Mutating a nanobody against an ArnR1-like winged helix protein

The surface this nanobody covers is part helix and part strand, with aromatic and aliphatic side chains lying among polar and charged ones. It belongs to an ArnR1-like winged helix-turn-helix domain-containing protein from unclassified Nitrososphaerota.

Target sequence: MVHNNATVTDTLAIILASATGKGVSDKEIMSRTHLSYNYLLRYLTVLFQNVLIEYDESTNLLTTSEKGKRLLVTCKEIRKFIH

Starting nanobody: QVQLQESGGGLVMTGGSLRLSCAVSGRTSFILALAWFRQAPGKEREFVSGMEIMRGSTYSADSVKDRFTISRDKTKNTVYLQMNSLKPEDTAVYYCAARVRYSDESRRSPDIYDYWGQGTQVTVSS

Every structure here is predicted, and every outcome comes from comparing modelled interfaces, not from measurement. Residues are numbered sequentially along each chain, not by an antibody scheme. Each round mutates the running best, initially the starting nanobody, and is judged against it.

Round 1 makes I53V and D104L, and predicted binding is much weaker. In CDR2, the shorter valine hardly reaches target Y55 and E57, where isoleucine rested. In CDR3, leucine cannot keep the aspartate's salt bridge to target R42. Binder S29 also loses its backbone hydrogen bond with target Y55. Either mutation could be responsible, and neither is kept.

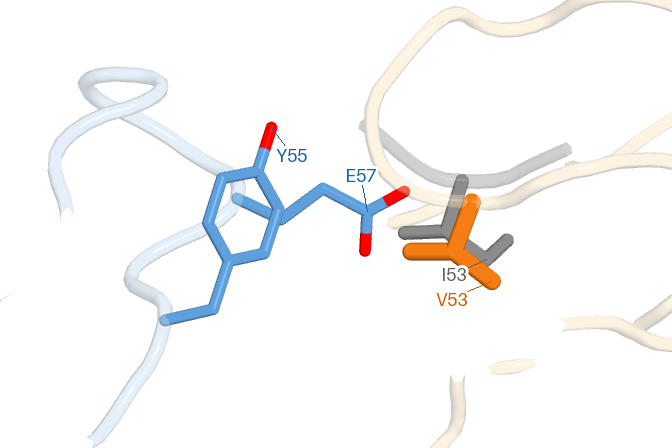
I53V beside target Y55 and E57, with the old side chain gray, the new one orange and target residues blue. Here and below, any dashes link polar atoms that lie close in one sampled model; only those that persist from model to model count as bonds in the text.

Round 2 pairs F30N with E105R and gives stronger predicted binding. The CDR1 asparagine lies against target F48, as phenylalanine did, while CDR3 position 105 has no lasting contact before or after. The contacts do not explain the gain. Both mutations enter the running best.

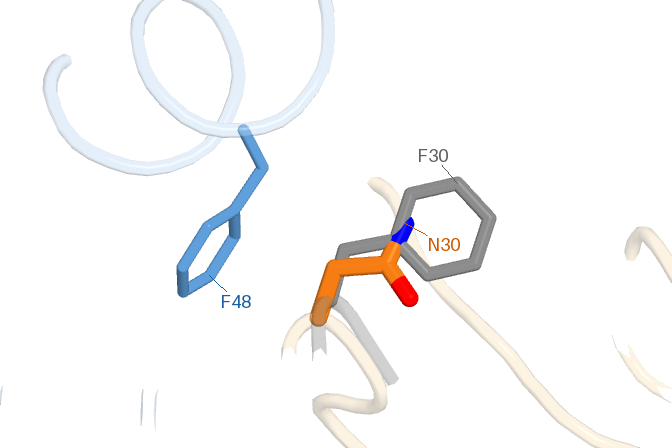
F30N beside target F48.

Round 3 combines S29L, L32F, I53N and M54V, and predicted binding weakens sharply. The variant cannot be placed reliably, so only the old contacts are known. Binder M54 in CDR2 sat among target Y37, L44, Y55 and L62, a hydrophobic patch that a short, branched valine may fill poorly. The other three mutations also alter contacting residues, so the cause stays open.

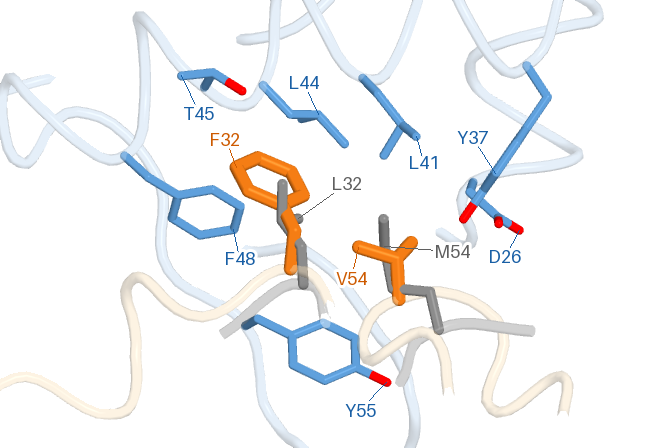
M54V and L32F with target Y37, L44, F48 and Y55 among the surrounding residues.

With N30F, R99Q, R101P and R105E, round 4 yields much weaker predicted binding. The restored phenylalanine covers target F48, V51 and E54, but the CDR3 proline only grazes target T45, which arginine leaned on. Binder R27 loses its hydrogen bond to the target F48 backbone, and binder Y102 leaves target N38. Proline may distort the loop, though this round also undoes round 2.

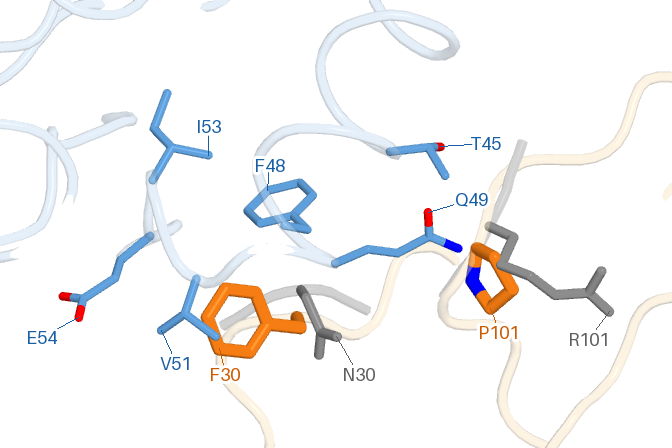
N30F and R101P near target T45, F48, Q49, V51 and E54.

Round 5 introduces R27F, R55Y, R101F and Y102F. Predicted binding is far weaker, and no dependable arrangement emerges. The three arginines had supplied a hydrogen bond to the target F48 backbone, a salt bridge to target D26 and contact with target T45. Aromatic rings may be poor substitutes for those polar interactions, but no mutation is isolated.

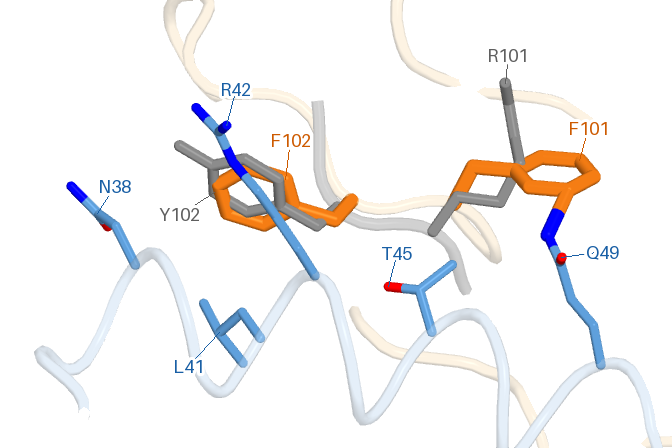
Y102F and R101F with target N38, L41, R42, T45 and Q49.

Round 6 tests N30R, L32F, V100Q and D104K, which weaken predicted binding. Binder R30 takes over the hydrogen bond to the target F48 backbone from binder R27, and binder F32 reaches target L41 as well as F48. The glutamine only skims the surface. Lysine, however, removes the salt bridge to target R42 and brings a like charge into its vicinity, which may outweigh the added contacts.

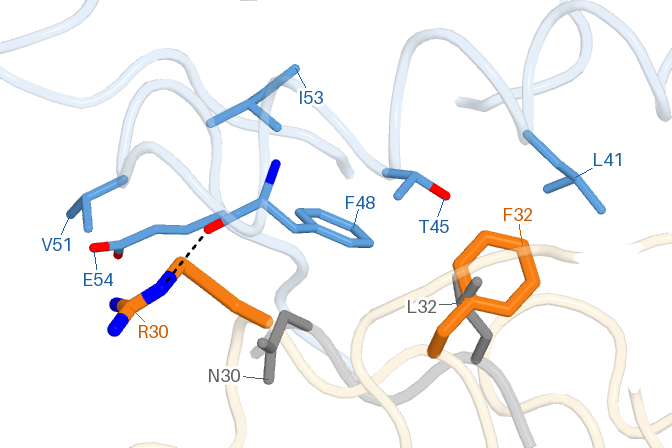
L32F and N30R near target L41, T45, F48 and V51.

In round 7, L32Y, I53P, R55L and D104E leave predicted binding much weaker. There is no trustworthy placement from which to read new contacts. Leucine cannot reproduce the arginine's salt bridge to target D26, and proline may reshape CDR2 where it met target Y55 and E57. The effects of the tyrosine and glutamate cannot be separated from these.

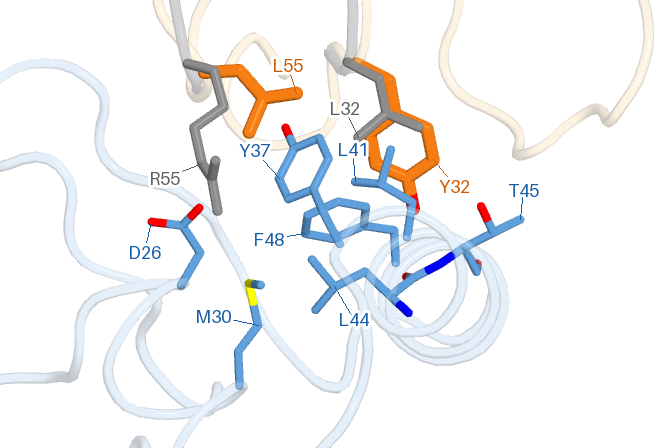
R55L and L32Y, with the variant laid onto the earlier design's pose, near target D26, Y37, L41 and F48.

Round 8 makes R55L and Y102F, and predicted binding is far weaker, with the complex left uncertain. Binder R55 had paired with target D26 and lain along target Y37, while binder Y102 covered target N38, L41 and R42. Phenylalanine keeps the ring, whereas leucine offers the aspartate no polar partner. That makes R55L the likelier cause on chemical grounds, although the lost hydroxyl could matter too.

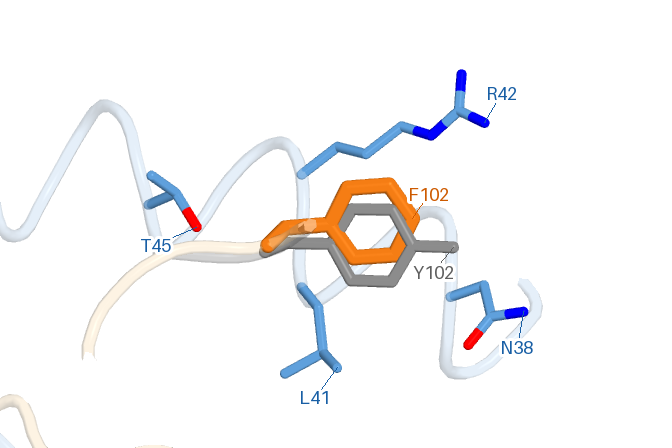
Y102F beside target N38, L41, R42 and T45.

Round 9 brings R27F, N30I, R55W and D104Y, with a large weakening of predicted binding. Again the nanobody finds no clear position. These mutations remove the charges that paired with target D26 and R42, along with the side chain that bonded to the target F48 backbone. Hydrophobic bulk apparently does not compensate. The round 2 design remains the running best.

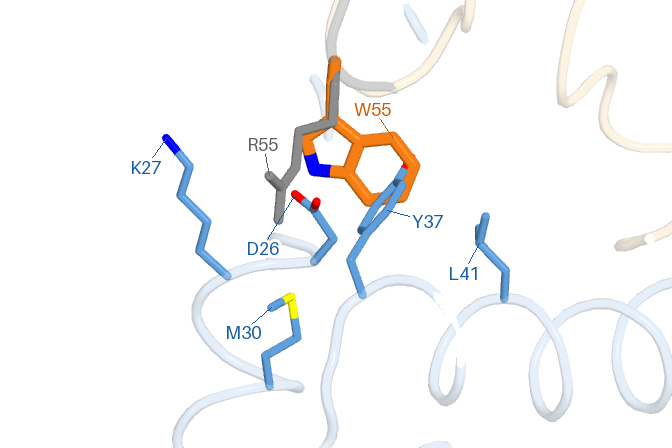
R55W, with the variant superimposed on the earlier design's pose, near target D26, K27, M30, Y37 and L41.

Round 10 applies T28R, E52D, I53W and R101N, and predicted binding strengthens. Two previously idle positions engage: binder R28 in CDR1 forms a salt bridge with target E57, and binder D52 in CDR2 hydrogen-bonds to target Y37. The tryptophan rests on target Y55, while the asparagine stays on target T45 and bonds to target Q49. In the binder framework, R72 gives up target E57, and K74 now bonds to the target E57 backbone and to target N60. The new polar pairings plausibly contribute, and all four mutations are carried forward.

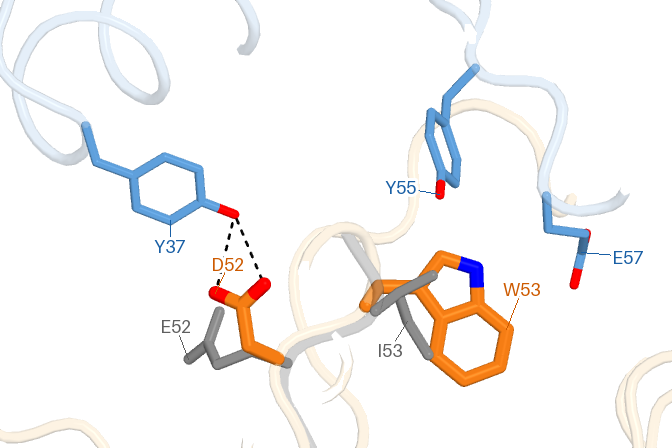
I53W and E52D with target Y37, Y55 and E57.

Round 11 tries N101Y and D104Y, giving weaker predicted binding. Binder Y101 still meets target T45 but lacks the hydrogen bond to target Q49, and binder Y104 finds no steady partner in place of target R42. In CDR2, the hydrogen bond to target Y37 and the salt bridge to target D26 also disappear. The rings seem to cost polar interactions without adding useful packing.

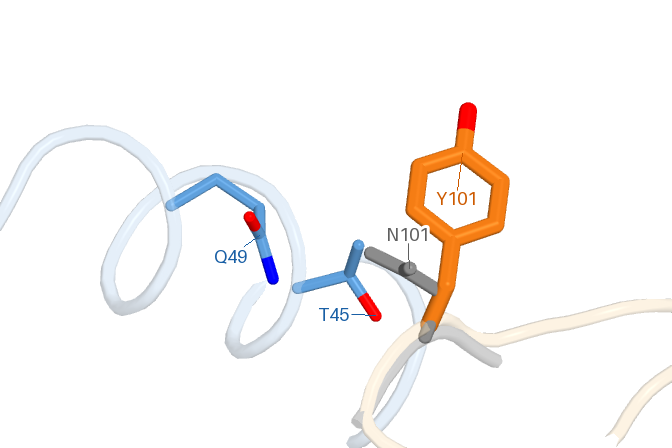
N101Y beside target T45 and Q49.

N30D and Y102G, in round 12, make predicted binding much weaker. Glycine retains the backbone hydrogen bond to target T45 but has no side chain to cover target N38, L41 and R42. The aspartate scarcely meets target F48, and binder S29 detaches from target E54 and Y55. Losing the ring is a plausible cause, though CDR1 suffers as well.

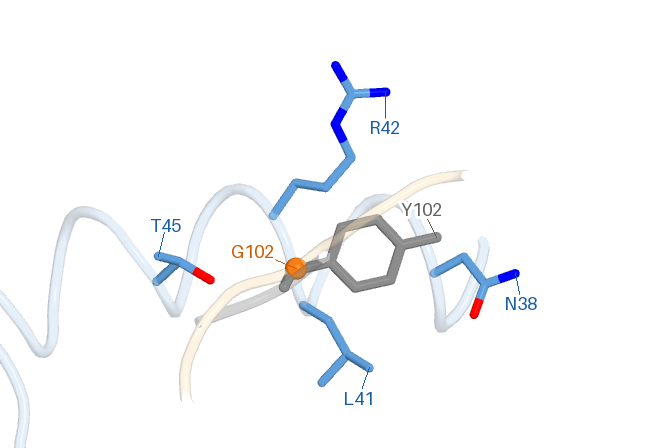
Y102G beside target N38, L41, R42 and T45.

Round 13 makes R28T, N30G, D52E and R108E, and predicted binding comes out far weaker. The two reversions remove the salt bridge to target E57 and the hydrogen bond to target Y37, consistent with those links helping in round 10. Glycine only brushes target F48, and CDR3 position 108 has no persistent contact either way. Binder S29 again loses its hydrogen bonds to the target strand.

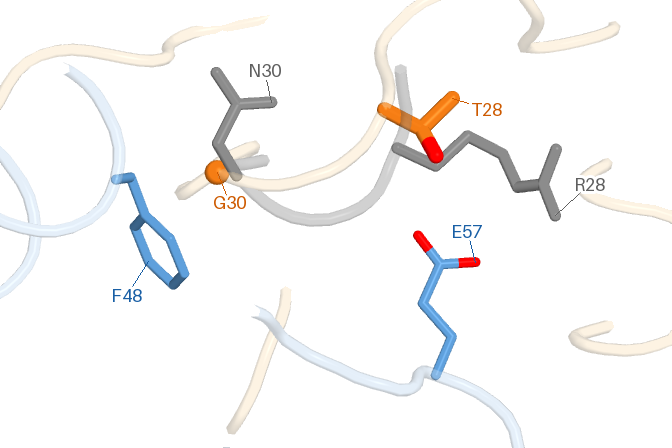
R28T and N30G with target F48 and E57.

Round 14 pairs N30H with Y102L, and the result is much weaker predicted binding. Histidine keeps the contact with target F48. Leucine sits on target L41, R42 and T45, but misses target N38 and the backbone hydrogen bond to T45. Binder D52 also leaves target Y37. A flat ring may fit this helix better than a branched side chain, although the histidine cannot be cleared.

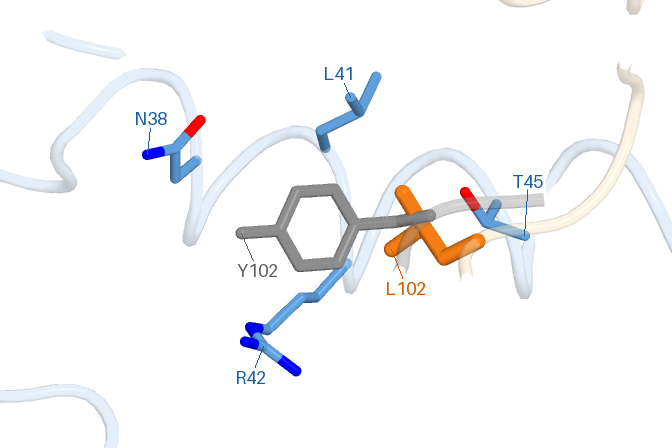
Y102L beside target N38, L41, R42 and T45.

Round 15 combines R27Q, L32I, N101H and Y102F, greatly weakening predicted binding. Phenylalanine reproduces the tyrosine's contacts, which suggests the trouble lies elsewhere. Glutamine drops the hydrogen bond to the target F48 backbone, isoleucine shifts from target F48 to L41, and histidine loses the bond to target Q49. Binder S29 also comes away from target E54 and Y55. The running best is still the round 10 design.

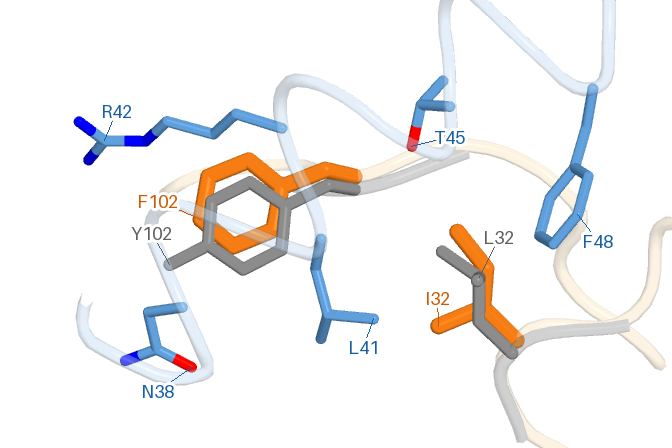
Y102F and L32I with target N38, L41, R42, T45 and F48.

Round 16 introduces N30G, R55Q, R99Q and N101R. Predicted binding is stronger. Binder Q55 stays against target Y37 and replaces the salt bridge to target D26 with a hydrogen bond, suggesting that a neutral donor is enough here. Binder R101 lies along target T45 and Q49, while G30 and Q99 of the binder make little or no contact. Binder R27 loses its bond to target F48, and binder S29 trades its backbone pairing with target Y55 for another hydrogen bond to that residue's backbone. N30G and R99Q each appeared earlier in a rejected variant, so the credit goes to the combination, which becomes the running best.

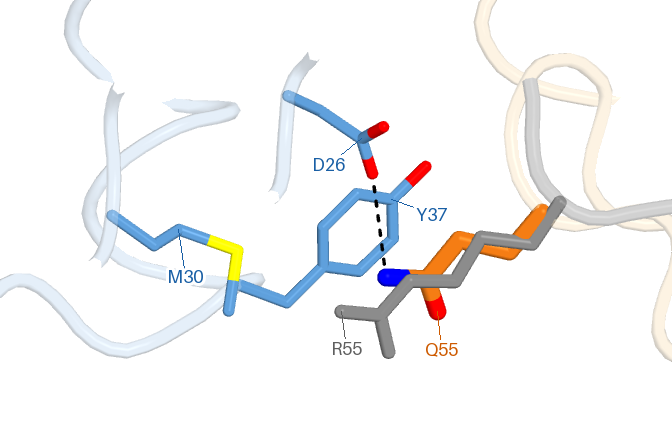
R55Q beside target D26, M30 and Y37.

Round 17 makes R27I and R101Y, and predicted binding is essentially unchanged. Tyrosine covers target T45 and Q49 as arginine did. CDR1 rearranges: the isoleucine settles on target Y55 and E57, while binder R28 moves its salt bridge from target E57 to E54 and replaces binder S29 in bonding to the target Y55 backbone. These exchanges appear to cancel, and neither mutation is kept.

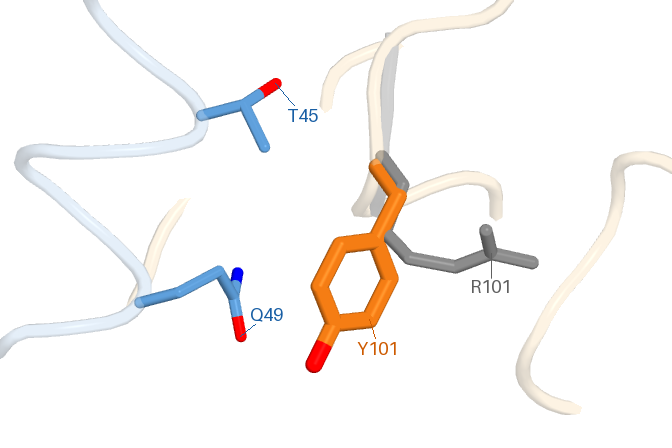
R101Y beside target T45 and Q49.

The best design overall comes from round 16, with predicted binding much stronger than at the start. Relative to the starting nanobody, it carries T28R, F30G, E52D, I53W, R55Q, R99Q and E105R.

Final sequence: QVQLQESGGGLVMTGGSLRLSCAVSGRRSGILALAWFRQAPGKEREFVSGMDWMQGSTYSADSVKDRFTISRDKTKNTVYLQMNSLKPEDTAVYYCAAQVRYSDRSRRSPDIYDYWGQGTQVTVSS

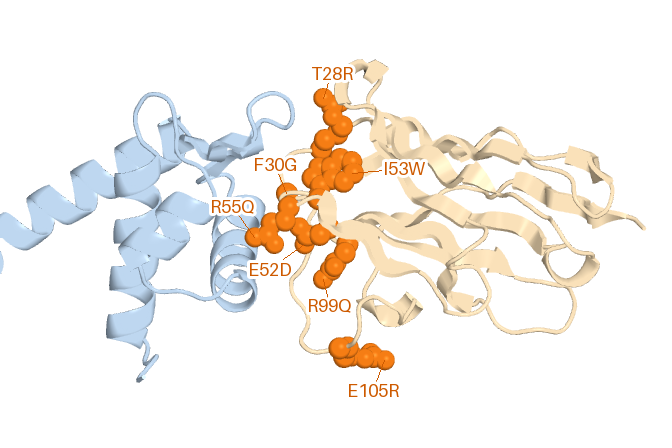
The whole final complex, with the target pale blue, the binder pale orange and side chains that differ from the start as orange spheres.

The predictions favor a binder with hydrophobic contacts supported by matched polar ones, though every preference is inferred from combined mutations. The packing comes from binder L32 on target F48, binder W53 on target Y55, binder M54 among target Y37, L44, Y55 and L62, and an aromatic ring at binder 102 over target N38, L41 and R42. Around these, the favored binder has arginine at 28 for target E57, aspartate at 52 for target Y37, glutamine or arginine at 55 for target D26, and aspartate at 104 for target R42. It also keeps a hydrogen bond from CDR1 to the target Y55 backbone, framework K74 near target E57 and N60, and a side chain at 101 that reaches both target T45 and Q49. Binder position 30 needs no large side chain. The predictions disfavor combinations that put hydrophobic or aromatic residues at binder 55, remove the acid at 104, strip the ring from 102 or pull CDR1 off the target strand.